# Substitutions in a minibinder against a Streptomyces DUF1036 domain-containing protein

The binder covered a face of the target made of β-strands and their adjoining loops, where aromatic and aliphatic side chains lay among polar and charged ones.

Target sequence: MISIWNNHTQTIGAVIEWFNPNCKGDPWEKAGWYVIEPGTTKQVWRGNHNFNRFWYGFVFAVDGRKWTGNFPETVPPQAFQWCRTISSSTSESVGMFEKDAAGSGSNWVWAFGEVIPIP

Starting binder, 90 residues: MRRSIRARLRRIGENVRELELVYRDADDGSVLFTVTVVIDDDDDDPYADVIIKKGDDVEERRIPKFEAYIMFNMFGLDDDDDEYEIVYDD

A model of the two together, with the target as the first chain:
């Protein structure tokens, strides 16, 4: 499973993206917005995440802090779970970070904030 | 520590909306800080205003309107005077 630990002082919102071969033409799926309160951990993926080596994400906090990367992706401001090729008139591009599931085990925690993750 | 967040979305002008986030100590009810986001849906400004208040300290920031829209939706708020509250343990 994958969980997000908010180690920041403000509420964060998150998008995740993963390989899904059932998505026609571009086998990636994206979902958001996961809302994680300060100091808490939220499960964002229930099942075995090790079917997929690379996962992508975008995280921002209500104080304007962001955790981004170099992988452009379009996302809407509403809640969604879409194949990557789906967009809308209200969608905008964000920069996704990449995470490697190698060595993550069965309980993978993504930490965001100023304090190092609890092993 | 038990904390709470109360989020409230209000229409404050024809095309102007305000999201107010109040973070409290859930045990004594004291306000820790507030975050207020103000957006005009119809102006040509690509940014929204964010005001963070902690005691007497006030910080103002600007964020892309897109991020303000995400914040409105993150708390499930889509109407005037709509509210959301959660208690959490950090």
């Amino acid at each position: 499973m994958i969980s997000i630990w908010n180690n920041h002082t403000q509420t964060i919102g998150a998008v995740i993206e993963w390989f899904n071969p059932n998505c026609k033409g571009d086998p990636w799926e994206k979902a958001g917005w996961y809302v994680i309160e300060p100091g808490t951990t939220k499960q964002v993926w229930r099942g075995n995440h090790n079917f997929n080596r690379f996962w992508y994400g975008f995280v921002f906090a209500v104080d304007g802090r962001k955790w981004t990367g170099n992988f452009p992706e379009t996302v809407p401001p509403q809640a969604f779970q879409w194949c990557r090729t789906i967009s809308s008139s209200t969608s905008e591009s964000v920069g996704m970070f990449e995470k490697d599931a190698a060595g993550s085990g069965s309980n993978w925690v993504w930490a965001f904030g100023e304090v190092i993750p609890i092993p | 520590m038990r904390r709470s967040i109360r989020a409230r979305l209000r229409r404050i002008g024809e095309n102007v909306r305000e999201l107010e986030l109040v973070y409290r100590d859930a045990d004594d009810g004291s306000v820790l800080f507030t975050v207020t986001v103000v957006i005009d849906d119809d102006d040509d400004d690509p940014y929204a205003d964010v005001i963070i208040k902690k005691g007497d300290d006030v910080e103002e920031r600007r964020i892309p309107k897109f991020e303000a829209y995400i914040m409105f939706n993150m708390f499930g708020l889509d109407d005037d005077d709509d509210e959301y509250e959660i208690v959490y343990d950090d």

Every structure was modelled, and effects on binding were computed from the modelled interface rather than measured.

The binder's helix lay across target W33, F60 and P77, while its strands reached target T11, E37, V62 and D63. Each mutant was made from, and compared with, the baseline, meaning the best design so far. Below, residues belong to the binder unless marked as the target's.

## L21->I, I70->V, D90->N

Strand residues L21 and D90 touched target V62 and G39, respectively, and helical I70 sat against target W33, F60 and P77. The mutant was predicted to improve binding and became the baseline. All three positions kept their partners, while V50 gained contact with target D63. Subtly better packing may explain the result, though no substitution was isolated.

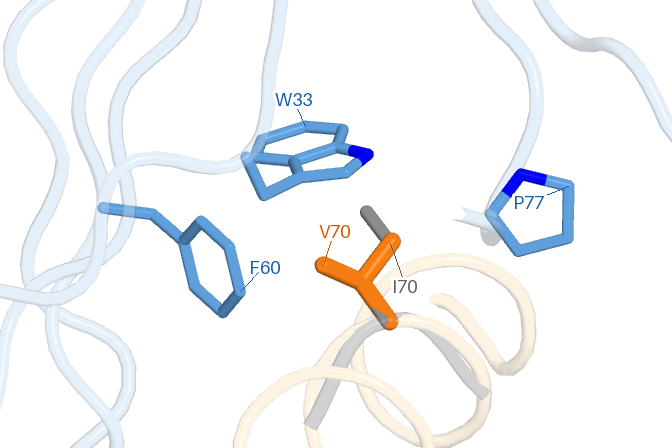
I70->V, with the old side chain gray, the new one orange, and target W33, F60 and P77 blue. Dashes in these pictures mark polar contacts in a single prediction; the text follows the consensus of the predictions, so the two can differ.

## K54->E, P64->A, F75->K

Helical F75 rested on target T11 and V62. In the strands, P64 grazed target K66 and K54 had no lasting partner. These substitutions were expected to hurt binding greatly and were dropped. The binder could not be placed reliably, perhaps because lysine brought charge into a largely nonpolar contact.

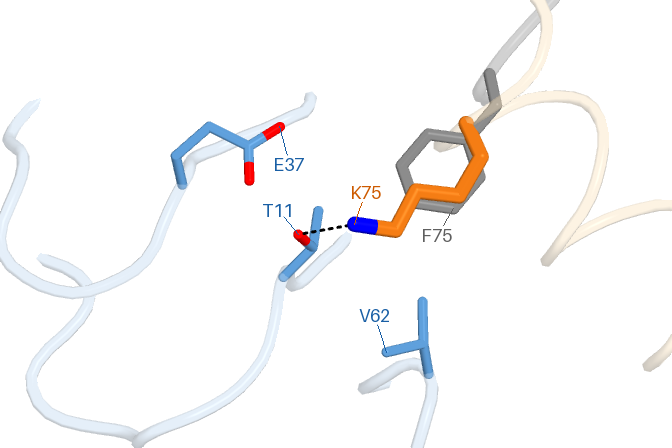
F75->K with target T11, E37 and V62.

## I21->L, R62->P, E67->P

Helical E67 lay against target F60 and formed a salt bridge with target K66. I21 touched target V62, while strand residue R62 lacked a steady contact. Binding was predicted to be severely impaired, so the baseline stood. P67 still reached target F60 but lost the salt bridge. Proline lacks a backbone amide hydrogen, so both helix and strand may also have suffered.

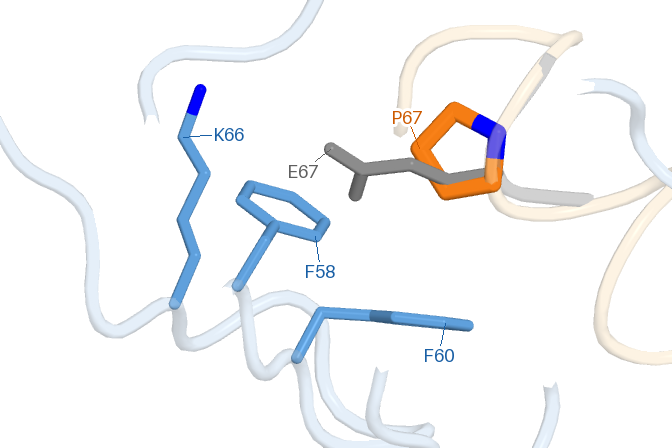
E67->P with target F58, F60 and K66.

## R61->L, E67->H, N90->L

Strand residue R61 formed a salt bridge with target D63 and hydrogen-bonded to its backbone. E67 paired with target K66, and N90 touched target G39. The mutant was expected to hurt binding badly and was discarded. H67 and L90 kept their neighbours, but L61 only brushed the target. Losing both salt bridges was the likely cost.

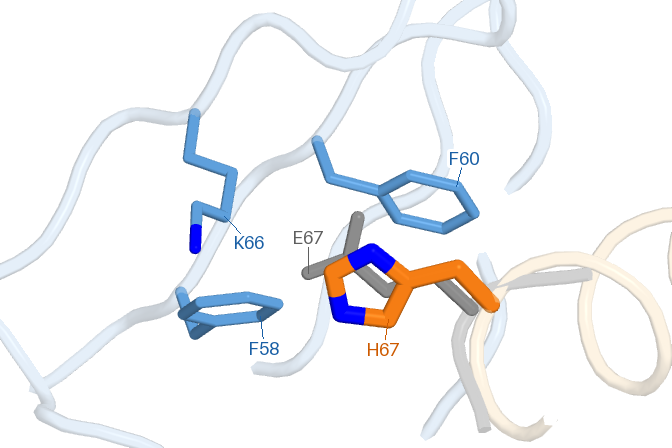
E67->H with target F58, F60 and K66.

## Y23->L, F75->L, Y84->W

From the strands, Y23 hydrogen-bonded to target T11 and Y84 to target E37, while F75 covered target T11 and V62. This combination, predicted to impair binding, was set aside. All three replacements made only glancing contacts. Leucine could not supply tyrosine's hydrogen bonds and probably lacked the reach of either ring.

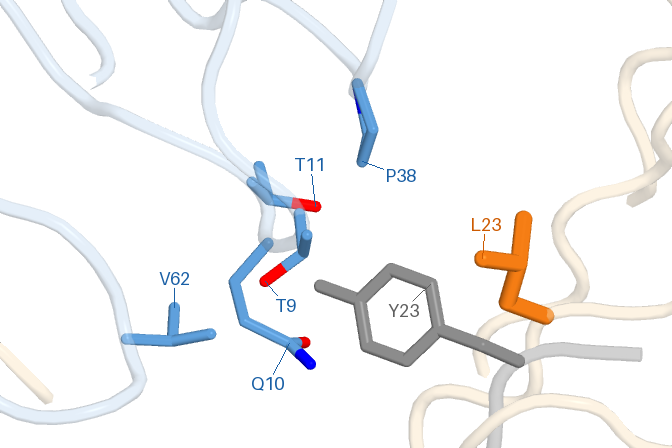
Y23->L with target Q10, T11 and P38.

## F66->Q, I86->V, Y88->F

Helical F66 nestled among target W33, V75, P76, P77 and E92. On the last strand, I86 grazed target E37, while Y88 touched target E37 and T40 and hydrogen-bonded to the backbone of target P38. The changes were predicted to impair binding sharply and were not kept. Q66 hydrogen-bonded to the backbone of target V75 but gave up the nonpolar packing, and F88 lost its hydrogen bond. Either loss could have mattered.

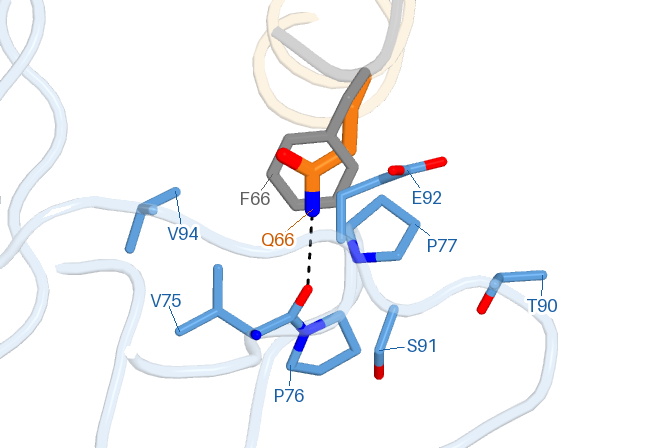
F66->Q with target V75, P76, P77 and E92.

## F33->L, F66->L, Y84->G

Strand residue F33 touched target T9 and Q10, F66 occupied the patch around target V75, and Y84 bonded to target E37. The mutant was expected to hurt binding, leaving the baseline in place. L33 retained target Q10, L66 kept only target P77 and E92, and G84 lost contact. Thinner packing at 66, or a strand loosened by glycine, may have been responsible.

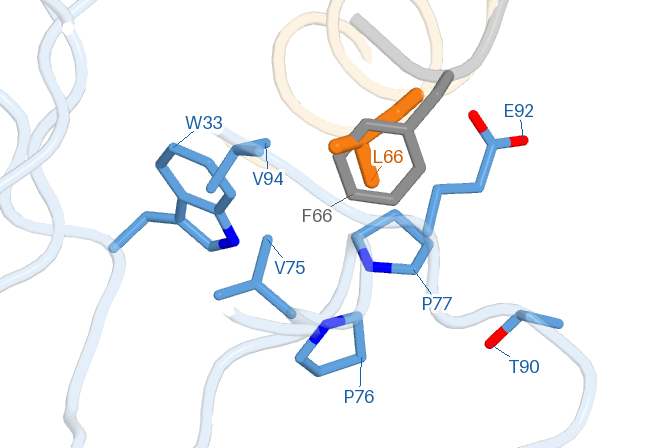
F66->L with target W33, V75, P77 and E92.

## F33->L, I63->T, F66->M

F33 and F66 had those same partners, and strand residue I63 skimmed target G64. Predicted binding was essentially unchanged, and the baseline stayed. L33 and T63 remained near their target neighbours, while M66 reached target V75, P77 and E92. Long, flexible methionine may have replaced the ring better than leucine, although this mutant also retained Y84.

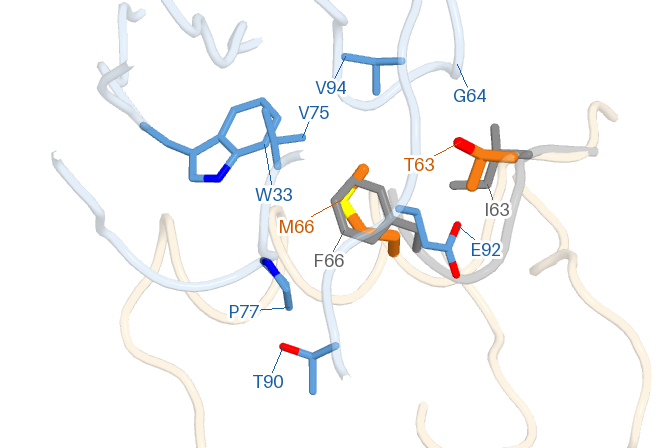
F66->M and I63->T with target G64, V75, P77 and E92.

## E67->L, V70->P

Within the helix, E67 paired with target K66, and V70 contacted target W33, F60 and P77. Replacing both was expected to hurt binding severely, and neither change was kept. No dependable bound arrangement emerged. Plausibly, proline distorted the helix while leucine removed a charge pair.

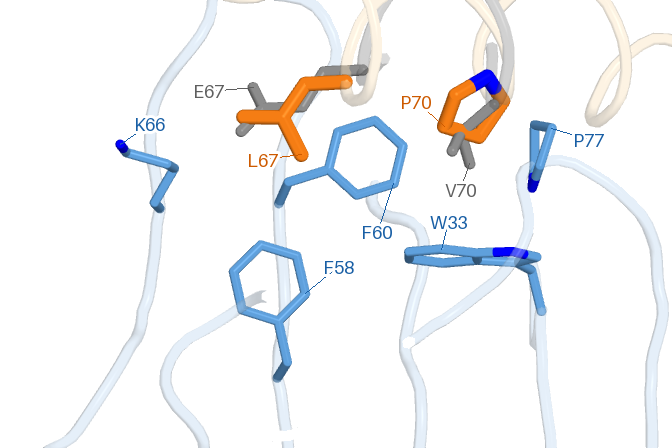
V70->P and E67->L with target W33, F60, K66 and P77.

## V50->I, E67->P, F75->H

Strand residue V50 leaned on target D63, E67 on target F60 and K66, and F75 on target T11 and V62. The mutant was predicted to impair binding greatly and was dropped. Its placement was too uncertain to assign contacts, but a helical proline and a more polar ring at 75 were both plausible causes.

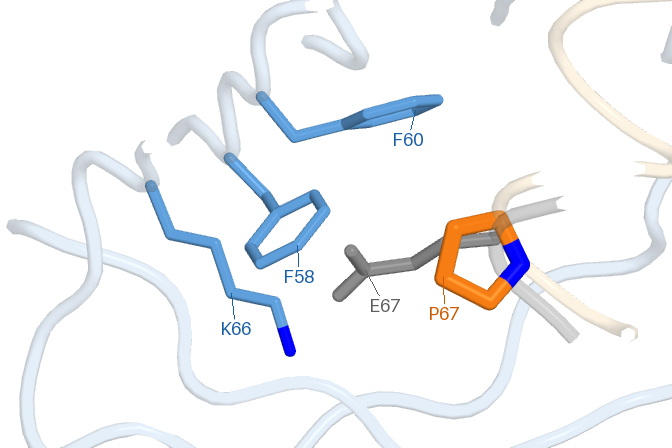
E67->P with target F58, F60 and K66.

## I63->N, E67->K

I63 lightly touched target G64, and E67 offset the positive charge of target K66. This pair was expected to hurt binding, so the baseline held. N63 remained marginal, while K67 kept target F60 but sat close to target K66, suggesting that repulsion had replaced attraction.

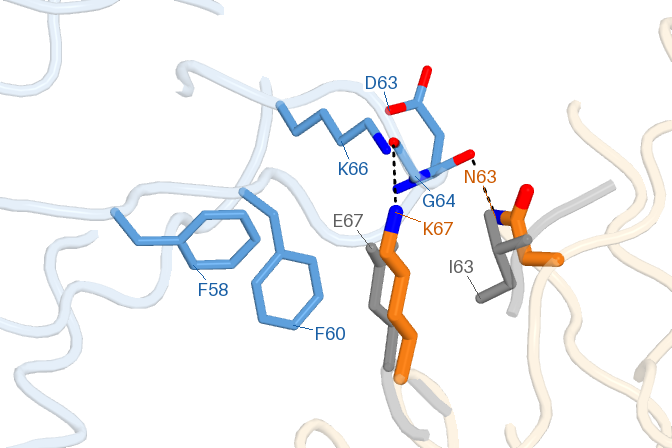
E67->K and I63->N with target F60, D63, G64 and K66.

## I5->V, Y84->F

Both strand residues met target E37, I5 through packing and Y84 through a hydrogen bond. The substitutions were predicted to improve binding and were carried forward. V5 made only faint contact and F84 nothing steady. Meanwhile, I86 settled against target E37, and Y88 traded its hydrogen bond to target P38 for packing. These contacts did not clearly explain the gain.

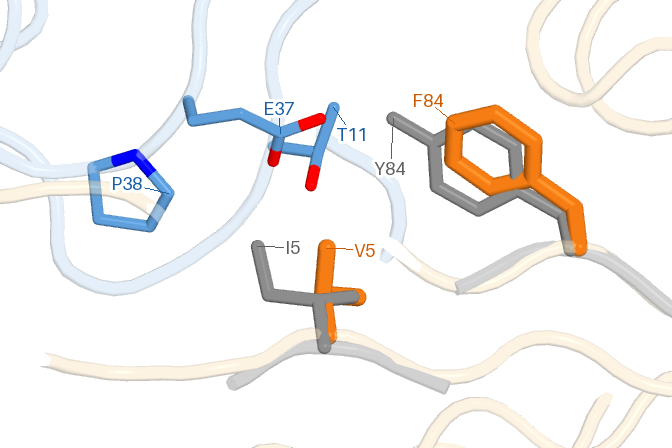
I5->V and Y84->F with target T11, E37 and P38.

## K54->R, L77->D

Neither K54 nor loop residue L77 touched the target consistently. The mutant was expected to hurt binding greatly and was discarded. The replacements made no stable contacts either, yet V50's packing and R61's salt bridge with target D63 disappeared. An indirect effect on the binder's shape was possible.

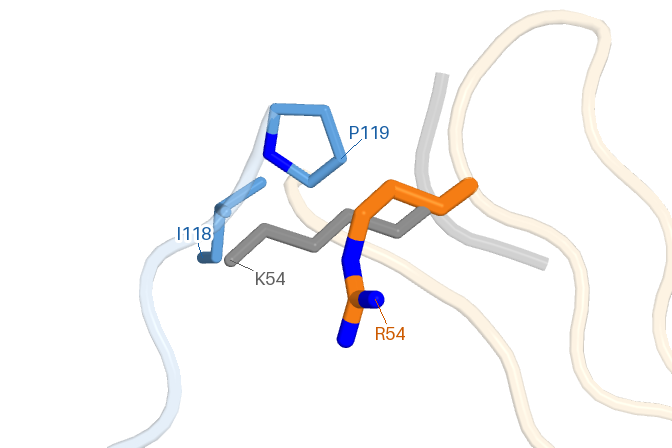
K54->R with target I118 and P119.

## S30->E, F33->S, F72->L

F33 lay against target T9 and Q10, whereas loop residue S30 and helical F72 had no regular partners. Together, the changes were expected to help binding, and they entered the baseline. S33 hydrogen-bonded to target Q10 and K54 to target T9, while the binder's V35 reached target D63. E30 and L72 stayed off the interface. Serine may have suited this polar edge, although its contribution was not isolated.

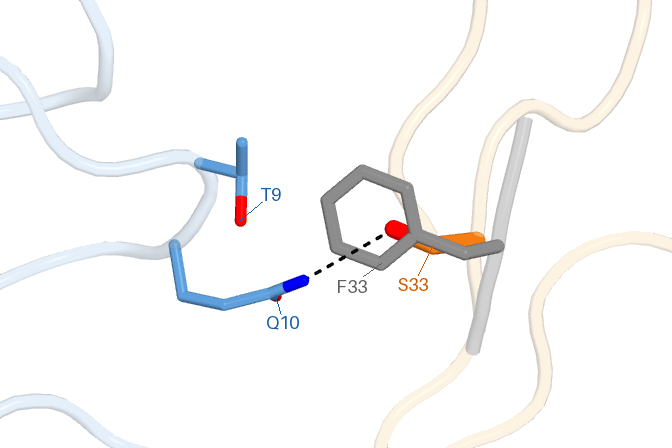
F33->S with target T9 and Q10.

## V70->I, F75->T, Y88->F

V70 touched target W33, F60 and P77; F75 covered target T11 and V62; and Y88 lay along target E37, P38 and T40. Binding was predicted to be heavily impaired, and the baseline was retained. I70 and F88 preserved their partners, but T75 lost contact, making the missing ring the likeliest cause.

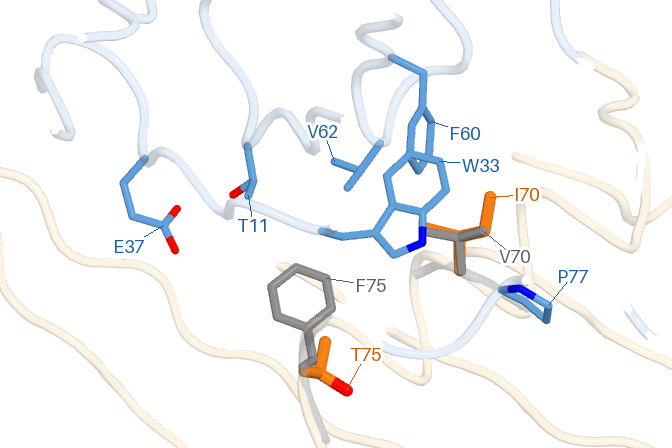
V70->I and F75->T with target T11, W33, F60, V62 and P77.

## I63->V, Y88->E

I63 brushed target G64, and Y88 spanned target E37, P38 and T40. The mutant was expected to hurt binding and was not adopted. V63 changed little, but E88 lost target P38 and put negative charge beside target E37, probably causing repulsion.

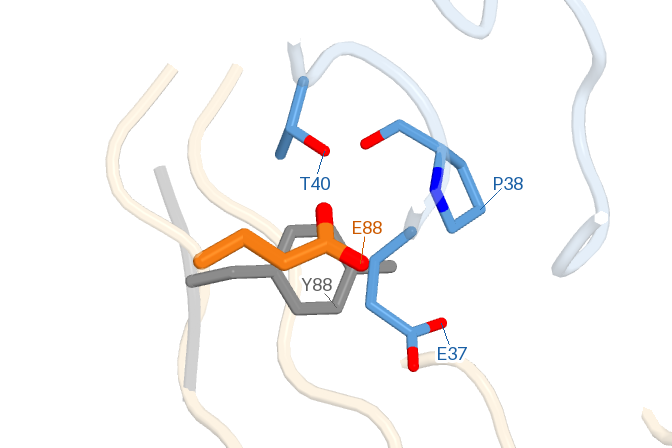
Y88->E with target E37, P38 and T40.

## The final design

The best design carried I5->V, L21->I, S30->E, F33->S, I70->V, F72->L, Y84->F and D90->N. Together, these were predicted to improve binding greatly over the start, and the interface was modelled with confidence.

Final sequence: MRRSVRARLRRIGENVRELEIVYRDADDGEVLSTVTVVIDDDDDDPYADVIIKKGDDVEERRIPKFEAYVMLNMFGLDDDDDEFEIVYDN

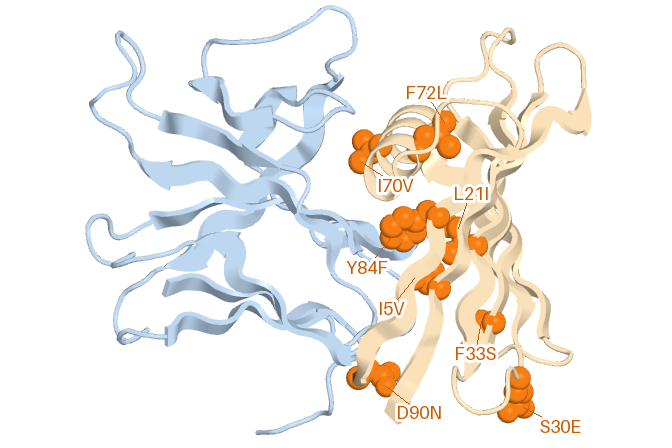
The whole final complex, with the target pale blue, the binder pale orange, and side chains that differ from the start as orange spheres.

## What this target wanted from a binder

The predictions favored a nonpolar helical face, formed by F66, V70, M71, M74 and F75, over target W33, F60, V62 and P77. Position 75 appeared to need phenylalanine, whereas 66 also tolerated methionine.

Around that core, they favored complementary charges, with E67 opposite target K66 and R61 opposite target D63. The preferred design also had hydrogen bonds from Y23, S33 and K54 to target T11, Q10 and T9, respectively, and the ring of Y88 along target E37, P38 and T40.

The predictions argued against proline in the helix, like charges beside target K66 or E37, and smaller or more polar replacements for the rings at 23 and 75. Even positions without steady contacts could not be assumed safe to change. Because every mutant combined substitutions, these preferences remained inferences.